An acidic protein surface poses a chemical problem: its carboxylates and exposed backbone groups are well solvated, and a binder must compensate for the water it displaces. The target here was a GCN5 family acetyltransferase from Halobacteria, possibly a single domain of the protein, and the binder was a 118-residue nanobody. All structures and outcomes below came from a computational model and remain unverified by experiment.

Target sequence: MHVRDATTDDAEAVRSVHSESITELGPEGYAEPQVAAWARGCESADYSSVIENEETEFVVAEDEGTVVAFGSATLESPEEYEATVEAEVTGVYVHPSVSRTGVGSAVLSEIERRMRDRDTHALGLSASLNAVSFYEKHGYERVKEYTHEFSSSKSTGVTGTVIEMKKEL

Starting nanobody: QVQLVESGGGLVQAGGSLRLSCAASGSISIIYEIGWYRQAPGKERELVAAIIILTGDTYYADSVKGRFTISRDNAKNTVYLQMNSLKPEDTAVYYCAARLNGSLRNYWGQGTQVTVSS

This is the structural model for those sequences.
């Protein structure tokens, strides 16, 4: 298993990992309607454009030629973050078949290394409830709860609690 | 950073029209959806209309279908909300919001007031 830059050839594998991770692991923190709304966003997402964005670090974990996880971060964060942070981890997603095997940790560690290399010293993120303990184990601190609408373009009113978290690098 | 700036709000008589603009700047290639939301005093913020950047698909709340039109000008990185046949019930602060691929956090504009008098 190794972590590498994503390329646009990875886009469909990333979509599959994202959707399957939400569907299989999301129920640890959310009810079925929330998981469905969250996963539905994967259908319309443009992974190629995110992968090509120079202000985004986008990595995949590959195991024996198969993409099994991905992670991403951007150099800026929304102003609505209560924490003073310089960049945002936008996601760490692991295929269910390799969950709890250290793959997510490897992905997050590589993102953090890259953010340090870009002179970033504080990261923020919005954690799904099922991911909070993962980020806490990696030194992220809870800042604030807030309500997130999972899929505004497909359904209004399907919301869930997410946790703003931060880490000094 | 994605930045969103709304404009075009104001006071208008019932039956009138307004056009709101949402200009996006910064890391705009990571935006997958822009939506217009509104919040009247004492009410929760509600989705009014949205557009999917990749597909151009649009969505409207039932209360505005046939009266409001969302559109996009890619050259200016701007999303518009054309509001026709306005009613006093449409009075609210209107916000645009961008949803980013993978993130559970939206970028929000600061809002523009729309007031419809009878």
């Amino acid at each position: 298993m190794h972590v590498r830059d994503a390329t646009t050839d990875d886009a469909e594998a990333v979509r599959s990992v994202h959707s399957e991770s939400i569907t299989e692991l999301g129920p640890e923190g959310y009810a079925e309607p929330q998981v469905a709304a969250w996963a539905r966003g994967c259908e319309s997402a443009d992974y190629s454009s995110v992968i090509e964005n120079e202000e985004t670090e986008f990595v995949v974990a590959e195991d024996e030629g198969t993409v099994v996880a991905f992670g991403s971060a951007t150099l800026e964060s929304p102003e609505e973050y209560e924490a003073t942070v310089e960049a945002e981890v936008t996601g760490v997603y692991v295929h269910p078949s390799v969950s709890r095997t250290g793959v997510g940790s490897a992905v997050l560690s590589e993102i953090e290394r890259r953010m340090r290399d870009r002179d970033t010293h504080a990261l923020g993120l919005s954690a799904s409830l099922n991911a909070v303990s993962f980020y806490e184990k990696h030194g992220y601190e809870r800042v604030k709860e807030y309500t997130h609408e999972f899929s505004s373009s497909k359904s209004t009113g399907v919301t869930g609690t997410v946790i703003e978290m931060k880490k000094e690098l | 950073q994605v930045q969103l700036v709304e404009s075009g709000g104001g006071l208008v008589q019932a039956g009138g029209s307004l056009r709101l603009s949402c200009a996006a700047s910064g890391s705009i290639s990571i935006i997958y959806e822009i939506g217009w939301y509104r919040q009247a005093p004492g009410k929760e913020r509600e989705l009014v209309a949205a557009i999917i950047i990749l597909t151009g698909d649009t969505y409207y709340a039932d209360s505005v279908k046939g009266r409001f039109t969302i559109s996009r000008d890619n050259a200016k990185n701007t999303v518009y909300l054309q509001m026709n046949s306005l009613k006093p019930e449409d009075t609210a602060v209107y916000y645009c919001a961008a949803r980013l691929n993978g993130s559970l956090r939206n970028y929000w504009g600061q809002g523009t007031q729309v007031t419809v008098s009878s």

Residues are numbered sequentially along each chain, without an antibody numbering scheme. Each mutant was built on, and compared with, the best design so far, called the incumbent.

## Mutant 1: G102D + L104Y

G102D + L104Y caused a large predicted loss. In the binder's CDR3, Leu104 had nestled among the target's Trp38, Ser128, His148, Phe150 and Val162, while Gly102 lay near the target's His18 and Tyr93. A bulkier ring or a new carboxylate may have been hard to accommodate, but the mutant could not be placed reliably enough to tell.

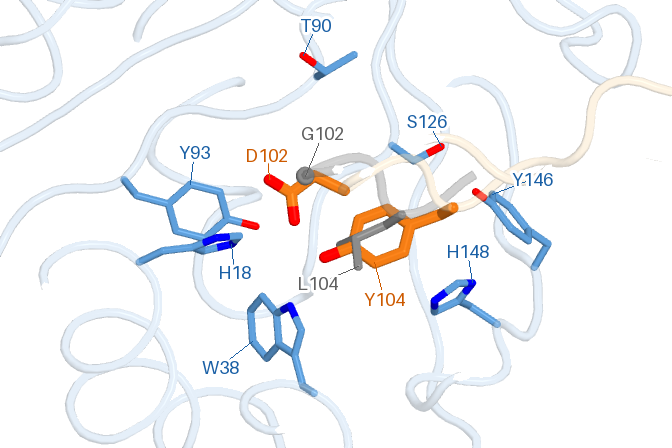
G102D + L104Y near target His18, Trp38, Tyr93 and His148, with old side chains gray, new ones orange and target residues blue. Only one of the repeated predictions is pictured each time, with dashes for its possible hydrogen bonds; the description keeps to bonds found in a majority of the models.

## Mutant 2: L104T + N106R

With L104T + N106R, predicted affinity fell. Threonine offered less nonpolar surface than the binder's Leu104, while arginine replaced a CDR3 asparagine that only grazed the target's Glu80 and His148. No dependable binding geometry emerged, leaving the cause unresolved.

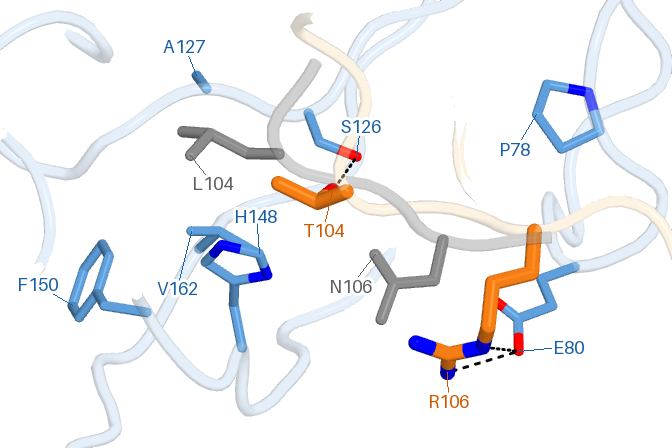
L104T + N106R with target Glu80, His148, Phe150 and Val162.

## Mutant 3: I52Q + N106Y

I52Q + N106Y gave a poorer predicted binder. Ile52, in the binder's CDR2, had only brushed the target's Ser44 and Ser153, and binder Asn106 was similarly peripheral. These sparse contacts did not explain the loss, and the mutant's placement was uncertain.

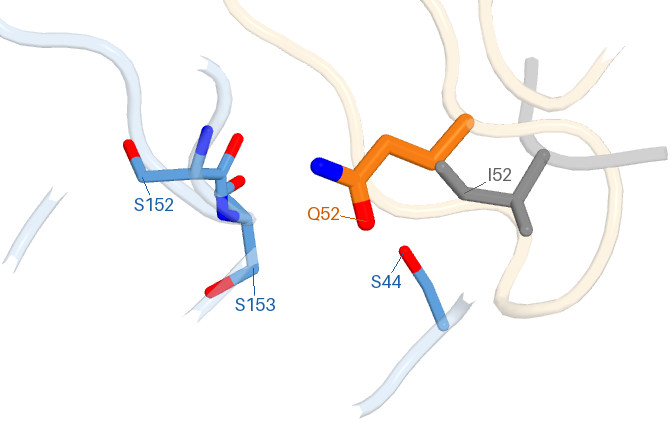
I52Q with target Ser44, Ser152 and Ser153.

## Mutant 4: I52L + Y59N

I52L + Y59N was predicted to bind much more tightly and became the incumbent. The binder's Leu52 now rested against the target's Ser44. Also in CDR2, Tyr59 had simply leaned on the target's Ser153, whereas Asn59 hydrogen-bonded to its backbone and touched Ser152 as well. Binder framework residue Arg45 gained a salt bridge to the target's Glu80. Closer packing and better polar pairing may both have contributed.

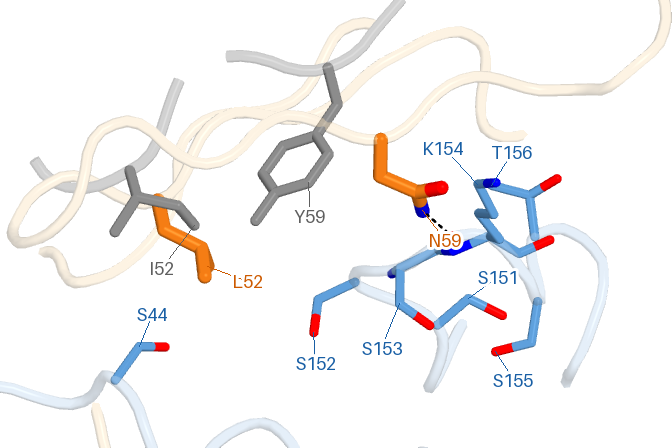
I52L + Y59N with target Ser44, Ser152 and Ser153.

## Mutant 5: L52A + N59R

Computed binding went up with L52A + N59R, and both substitutions were carried forward. The binder's Ala52 made no persistent contact, so packing against the target's Ser44 from this position appeared dispensable. Binder Arg59 lay along the target's Ser151 to Ser153 and hydrogen-bonded to the backbones of Ser151 and Ser155. A long hydrogen-bond donor plausibly suited this loop, although its effect was not separated from that of the alanine.

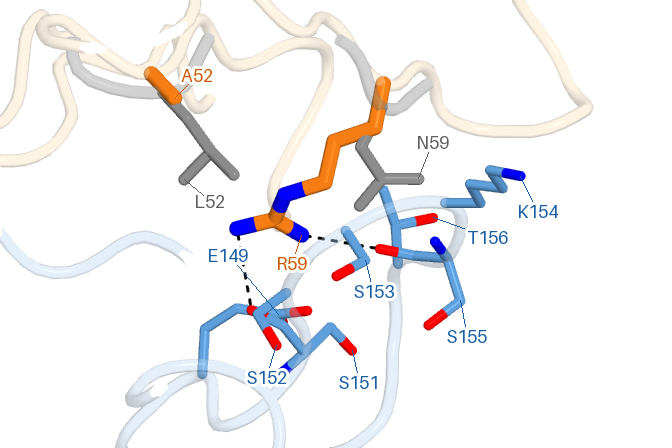
L52A + N59R with target Ser151, Ser152, Ser153 and Ser155.

## Mutant 6: G102F + R105A

G102F + R105A was predicted to bind more weakly. The binder's Phe102 reached a largely hydrophobic cluster including the target's Tyr47, Val50, Phe58 and Phe70, but the glycine's backbone hydrogen bond to target Tyr93 disappeared. In CDR3, Ala105 still touched the target's Pro78 and Tyr81 but lacked the arginine's salt bridge to Glu164 and hydrogen bond to the Glu80 backbone. The added packing apparently did not make up for these losses.

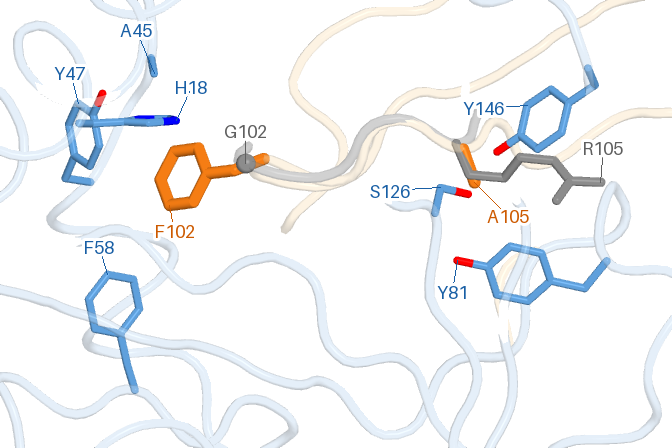
G102F + R105A with target His18, Tyr47, Phe58, Tyr81 and Tyr146.

## Mutant 7: S27T + Y32K

The CDR1 pair S27T + Y32K lowered predicted affinity. The binder's Ser27 had hydrogen-bonded to the target's Glu55 and Glu76, whereas Thr27 barely reached them, perhaps because branching repositioned its hydroxyl. Binder Lys32 made firmer contact with the target's Ala45 than the tyrosine had, but found no acidic partner for its charge.

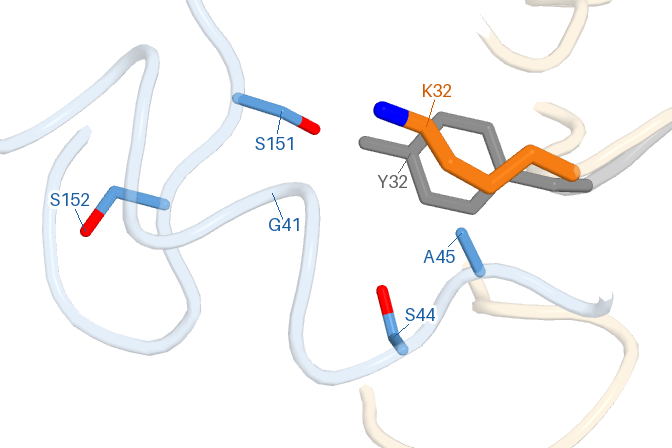
Y32K with target Gly41, Ser44 and Ala45.

## Mutant 8: I30T + R59L

Computed binding dropped sharply with I30T + R59L. In the binder's CDR1, the smaller Thr30 gave up most of the isoleucine's contact with the target's Asn53. Binder Leu59 touched the target's Ser153 and Thr156, but its hydrocarbon side chain could not replace the arginine's hydrogen bonds to the loop backbone. Either change could have been costly.

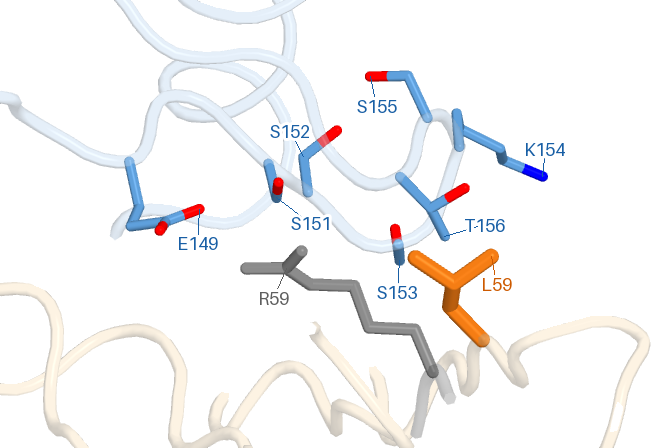
R59L with target Ser151, Ser153, Ser155 and Thr156.

## Mutant 9: R59T + R105L

R59T + R105L was a much poorer predicted binder. The binder's Thr59 hydrogen-bonded to the backbone of target Ser153 but no longer engaged Ser151 or Ser155. Binder Leu105 preserved much of the arginine's packing, against the target's Pro78, Glu80, Tyr81 and Tyr146, while losing the Glu164 salt bridge and the Glu80 hydrogen bond. This suggested that nonpolar bulk supplied only part of what arginine offered there.

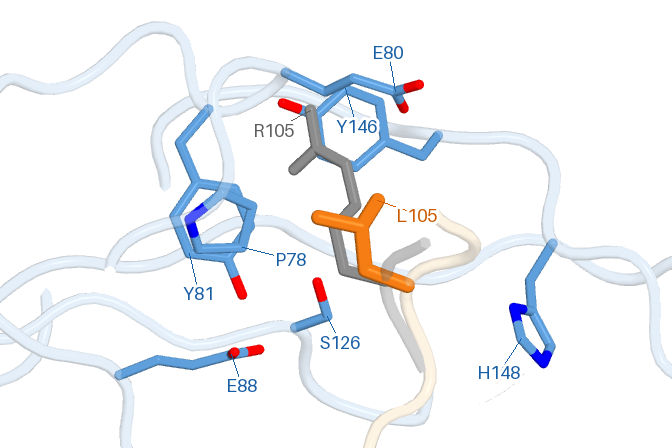
R105L with target Pro78, Glu80, Tyr81 and Tyr146.

## Mutant 10: R105H + Y107V

A large predicted loss followed R105H + Y107V. The binder's His105 hydrogen-bonded to the target's Glu80 but, being shorter than arginine and usually neutral, formed no salt bridge to Glu164. At the end of CDR3, Tyr107 had covered the target's Glu76, Ser77 and Pro78 and hydrogen-bonded to the Ser77 backbone, all of which Val107 abandoned. Both changes probably loosened the hold on this acidic region.

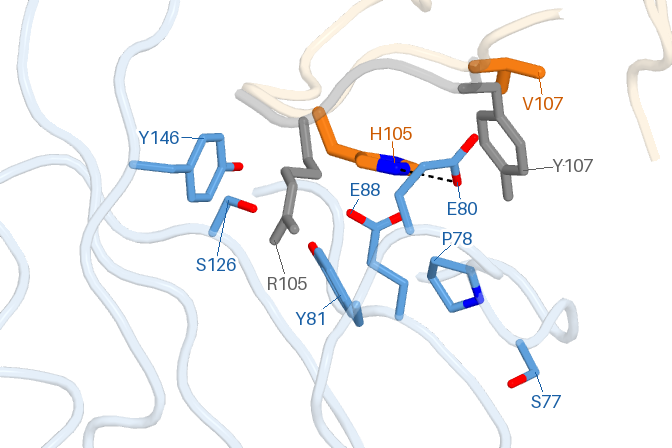
R105H + Y107V with target Ser77, Pro78, Glu80 and Tyr81.

## Mutant 11: L100F + Y107L

For L100F + Y107L, computed binding went down. Leu100, in the binder's CDR3, had only skimmed the target's Glu88, and phenylalanine found no lasting partner. Binder Leu107 also lost touch with the target. Like valine, it lacked the flat ring and hydroxyl that seemed to suit the target's Glu76 to Pro78 loop.

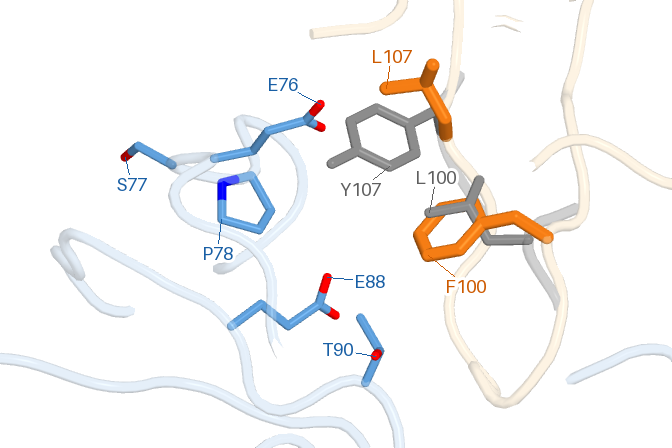
L100F + Y107L with target Glu76, Ser77, Pro78 and Glu88.

## Mutant 12: R59Y + L104N

Predicted affinity fell steeply with R59Y + L104N. The binder's Arg59 had bonded to the target's serine-rich loop, and Leu104 had fitted against the target's Trp38 and Val162. Asparagine is close to leucine in size but polar, and might be costly to bury there. With no trustworthy model of the complex, neither substitution could be judged separately.

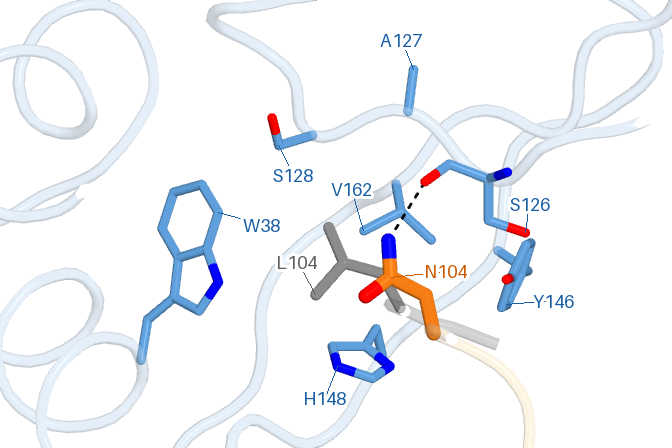
L104N with target Trp38, Ser128, His148 and Val162.

## Mutant 13: R59S + N101Y

R59S + N101Y was predicted to bind far more weakly. The binder's Ser59 bonded to the backbone of target Ser152 but covered less of the loop than arginine. In CDR3, Tyr101 traded the asparagine's hydrogen bond to the backbone of target Asp46 for packing against His18, Tyr47, Val50, Phe58 and Phe70. As in mutant 6, a ring entering this cluster coincided with loss of the bond between binder position 102 and target Tyr93, hinting that CDR3 had been displaced.

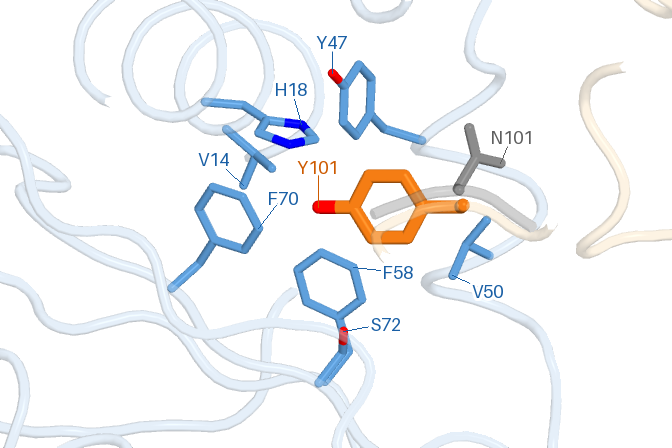
N101Y with target His18, Tyr47, Val50, Phe58 and Phe70.

## Mutant 14: S27N + R59Y

S27N + R59Y produced a predicted gain and replaced the incumbent. The binder's Asn27 hydrogen-bonded to the target's Asn53 and Glu76 while resting against Glu55, a reasonable role for an amide that can both donate and accept. Binder Tyr59 kept a hydrogen bond to the backbone of target Ser151 and extended the packing along Ser152 and Ser153 to Thr156. Because R59Y was tolerated here, L104N became the likelier source of the loss in mutant 12.

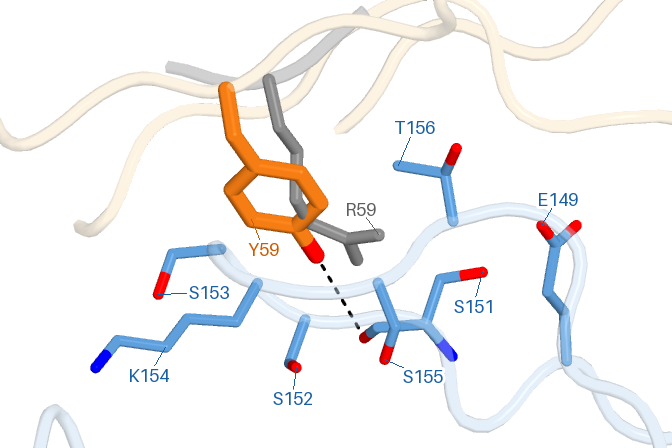
R59Y with target Ser151, Ser152, Ser153 and Thr156.

## Mutant 15: R99Y + L104Y

R99Y + L104Y brought computed binding far down. Arg99, in the binder's CDR3, had hydrogen-bonded to the backbones of the target's Glu149 and Ser151, an arrangement tyrosine would struggle to copy. The second tyrosine again replaced the closely surrounded binder Leu104. No credible docked arrangement resulted, so crowding remained only a possible explanation.

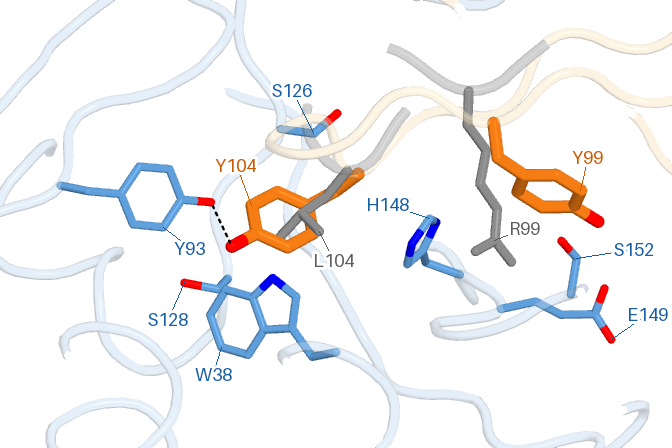
R99Y + L104Y with target Trp38, Ser128, His148 and Glu149.

## Mutant 16: N27Y + Y59T

N27Y + Y59T gave a markedly poorer predicted binder. The binder's Tyr27 lay against the target's Glu55 and Glu76 without the asparagine's hydrogen bonds. Binder Thr59 retained contact only with the target's Ser153, giving up the bond to Ser151. Lost polar pairing at both positions probably contributed.

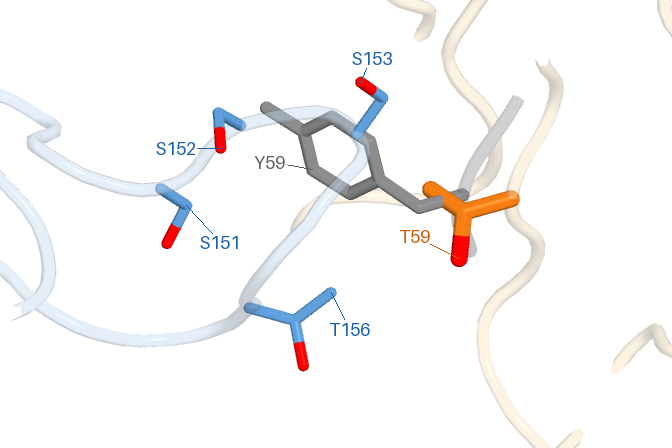
Y59T with target Ser151, Ser152, Ser153 and Thr156.

## The resulting design

Mutant 14 was the best design overall, with a confidently modelled interface and much higher predicted affinity than the starting nanobody.

Final sequence: QVQLVESGGGLVQAGGSLRLSCAASGNISIIYEIGWYRQAPGKERELVAAIAILTGDTYYADSVKGRFTISRDNAKNTVYLQMNSLKPEDTAVYYCAARLNGSLRNYWGQGTQVTVSS

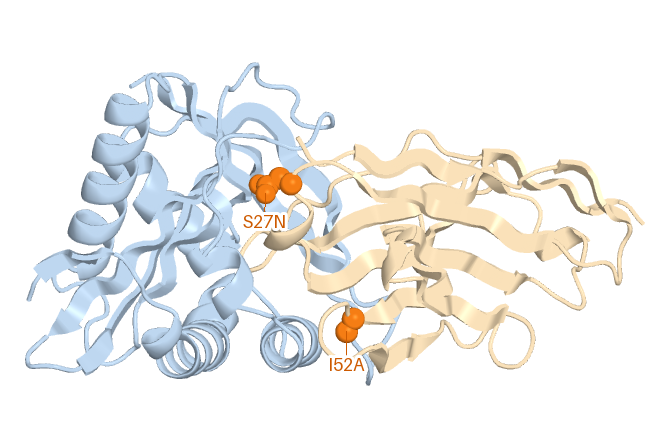
The final complex, with the target pale blue, the binder pale orange and side chains that differ from the start as orange spheres.

The net change was just S27N + I52A, since position 59 had returned to tyrosine. That tyrosine now contacted more of the target's loop than at the start, possibly because the smaller residue at binder position 52 allowed a closer approach.

## What the target wants from a binder

Every mutant carried two substitutions, so preferences at single positions were inferences. The predictions favored keeping the CDR3 core: Leu104 as a medium-sized hydrophobe against the target's Trp38 and Val162, Arg105 as a long cation reaching the target's Glu164, and Tyr107 as a ring over the target's Glu76 to Pro78. Binder Arg99, Asn101 and Gly102 supplied supporting hydrogen bonds, and framework Arg45 and Trp108 engaged the target's Glu80.

Outside CDR3, the predictions favored a compact, unbranched polar residue such as asparagine at binder position 27, alanine at 52, and tyrosine or arginine at 59 to span the target's serine-rich loop and bond to its backbone. They disfavored replacing the binder's Leu104 or Arg105, putting aliphatic residues at 107, and placing rings at 101 or 102, where extra packing came with lost hydrogen bonds.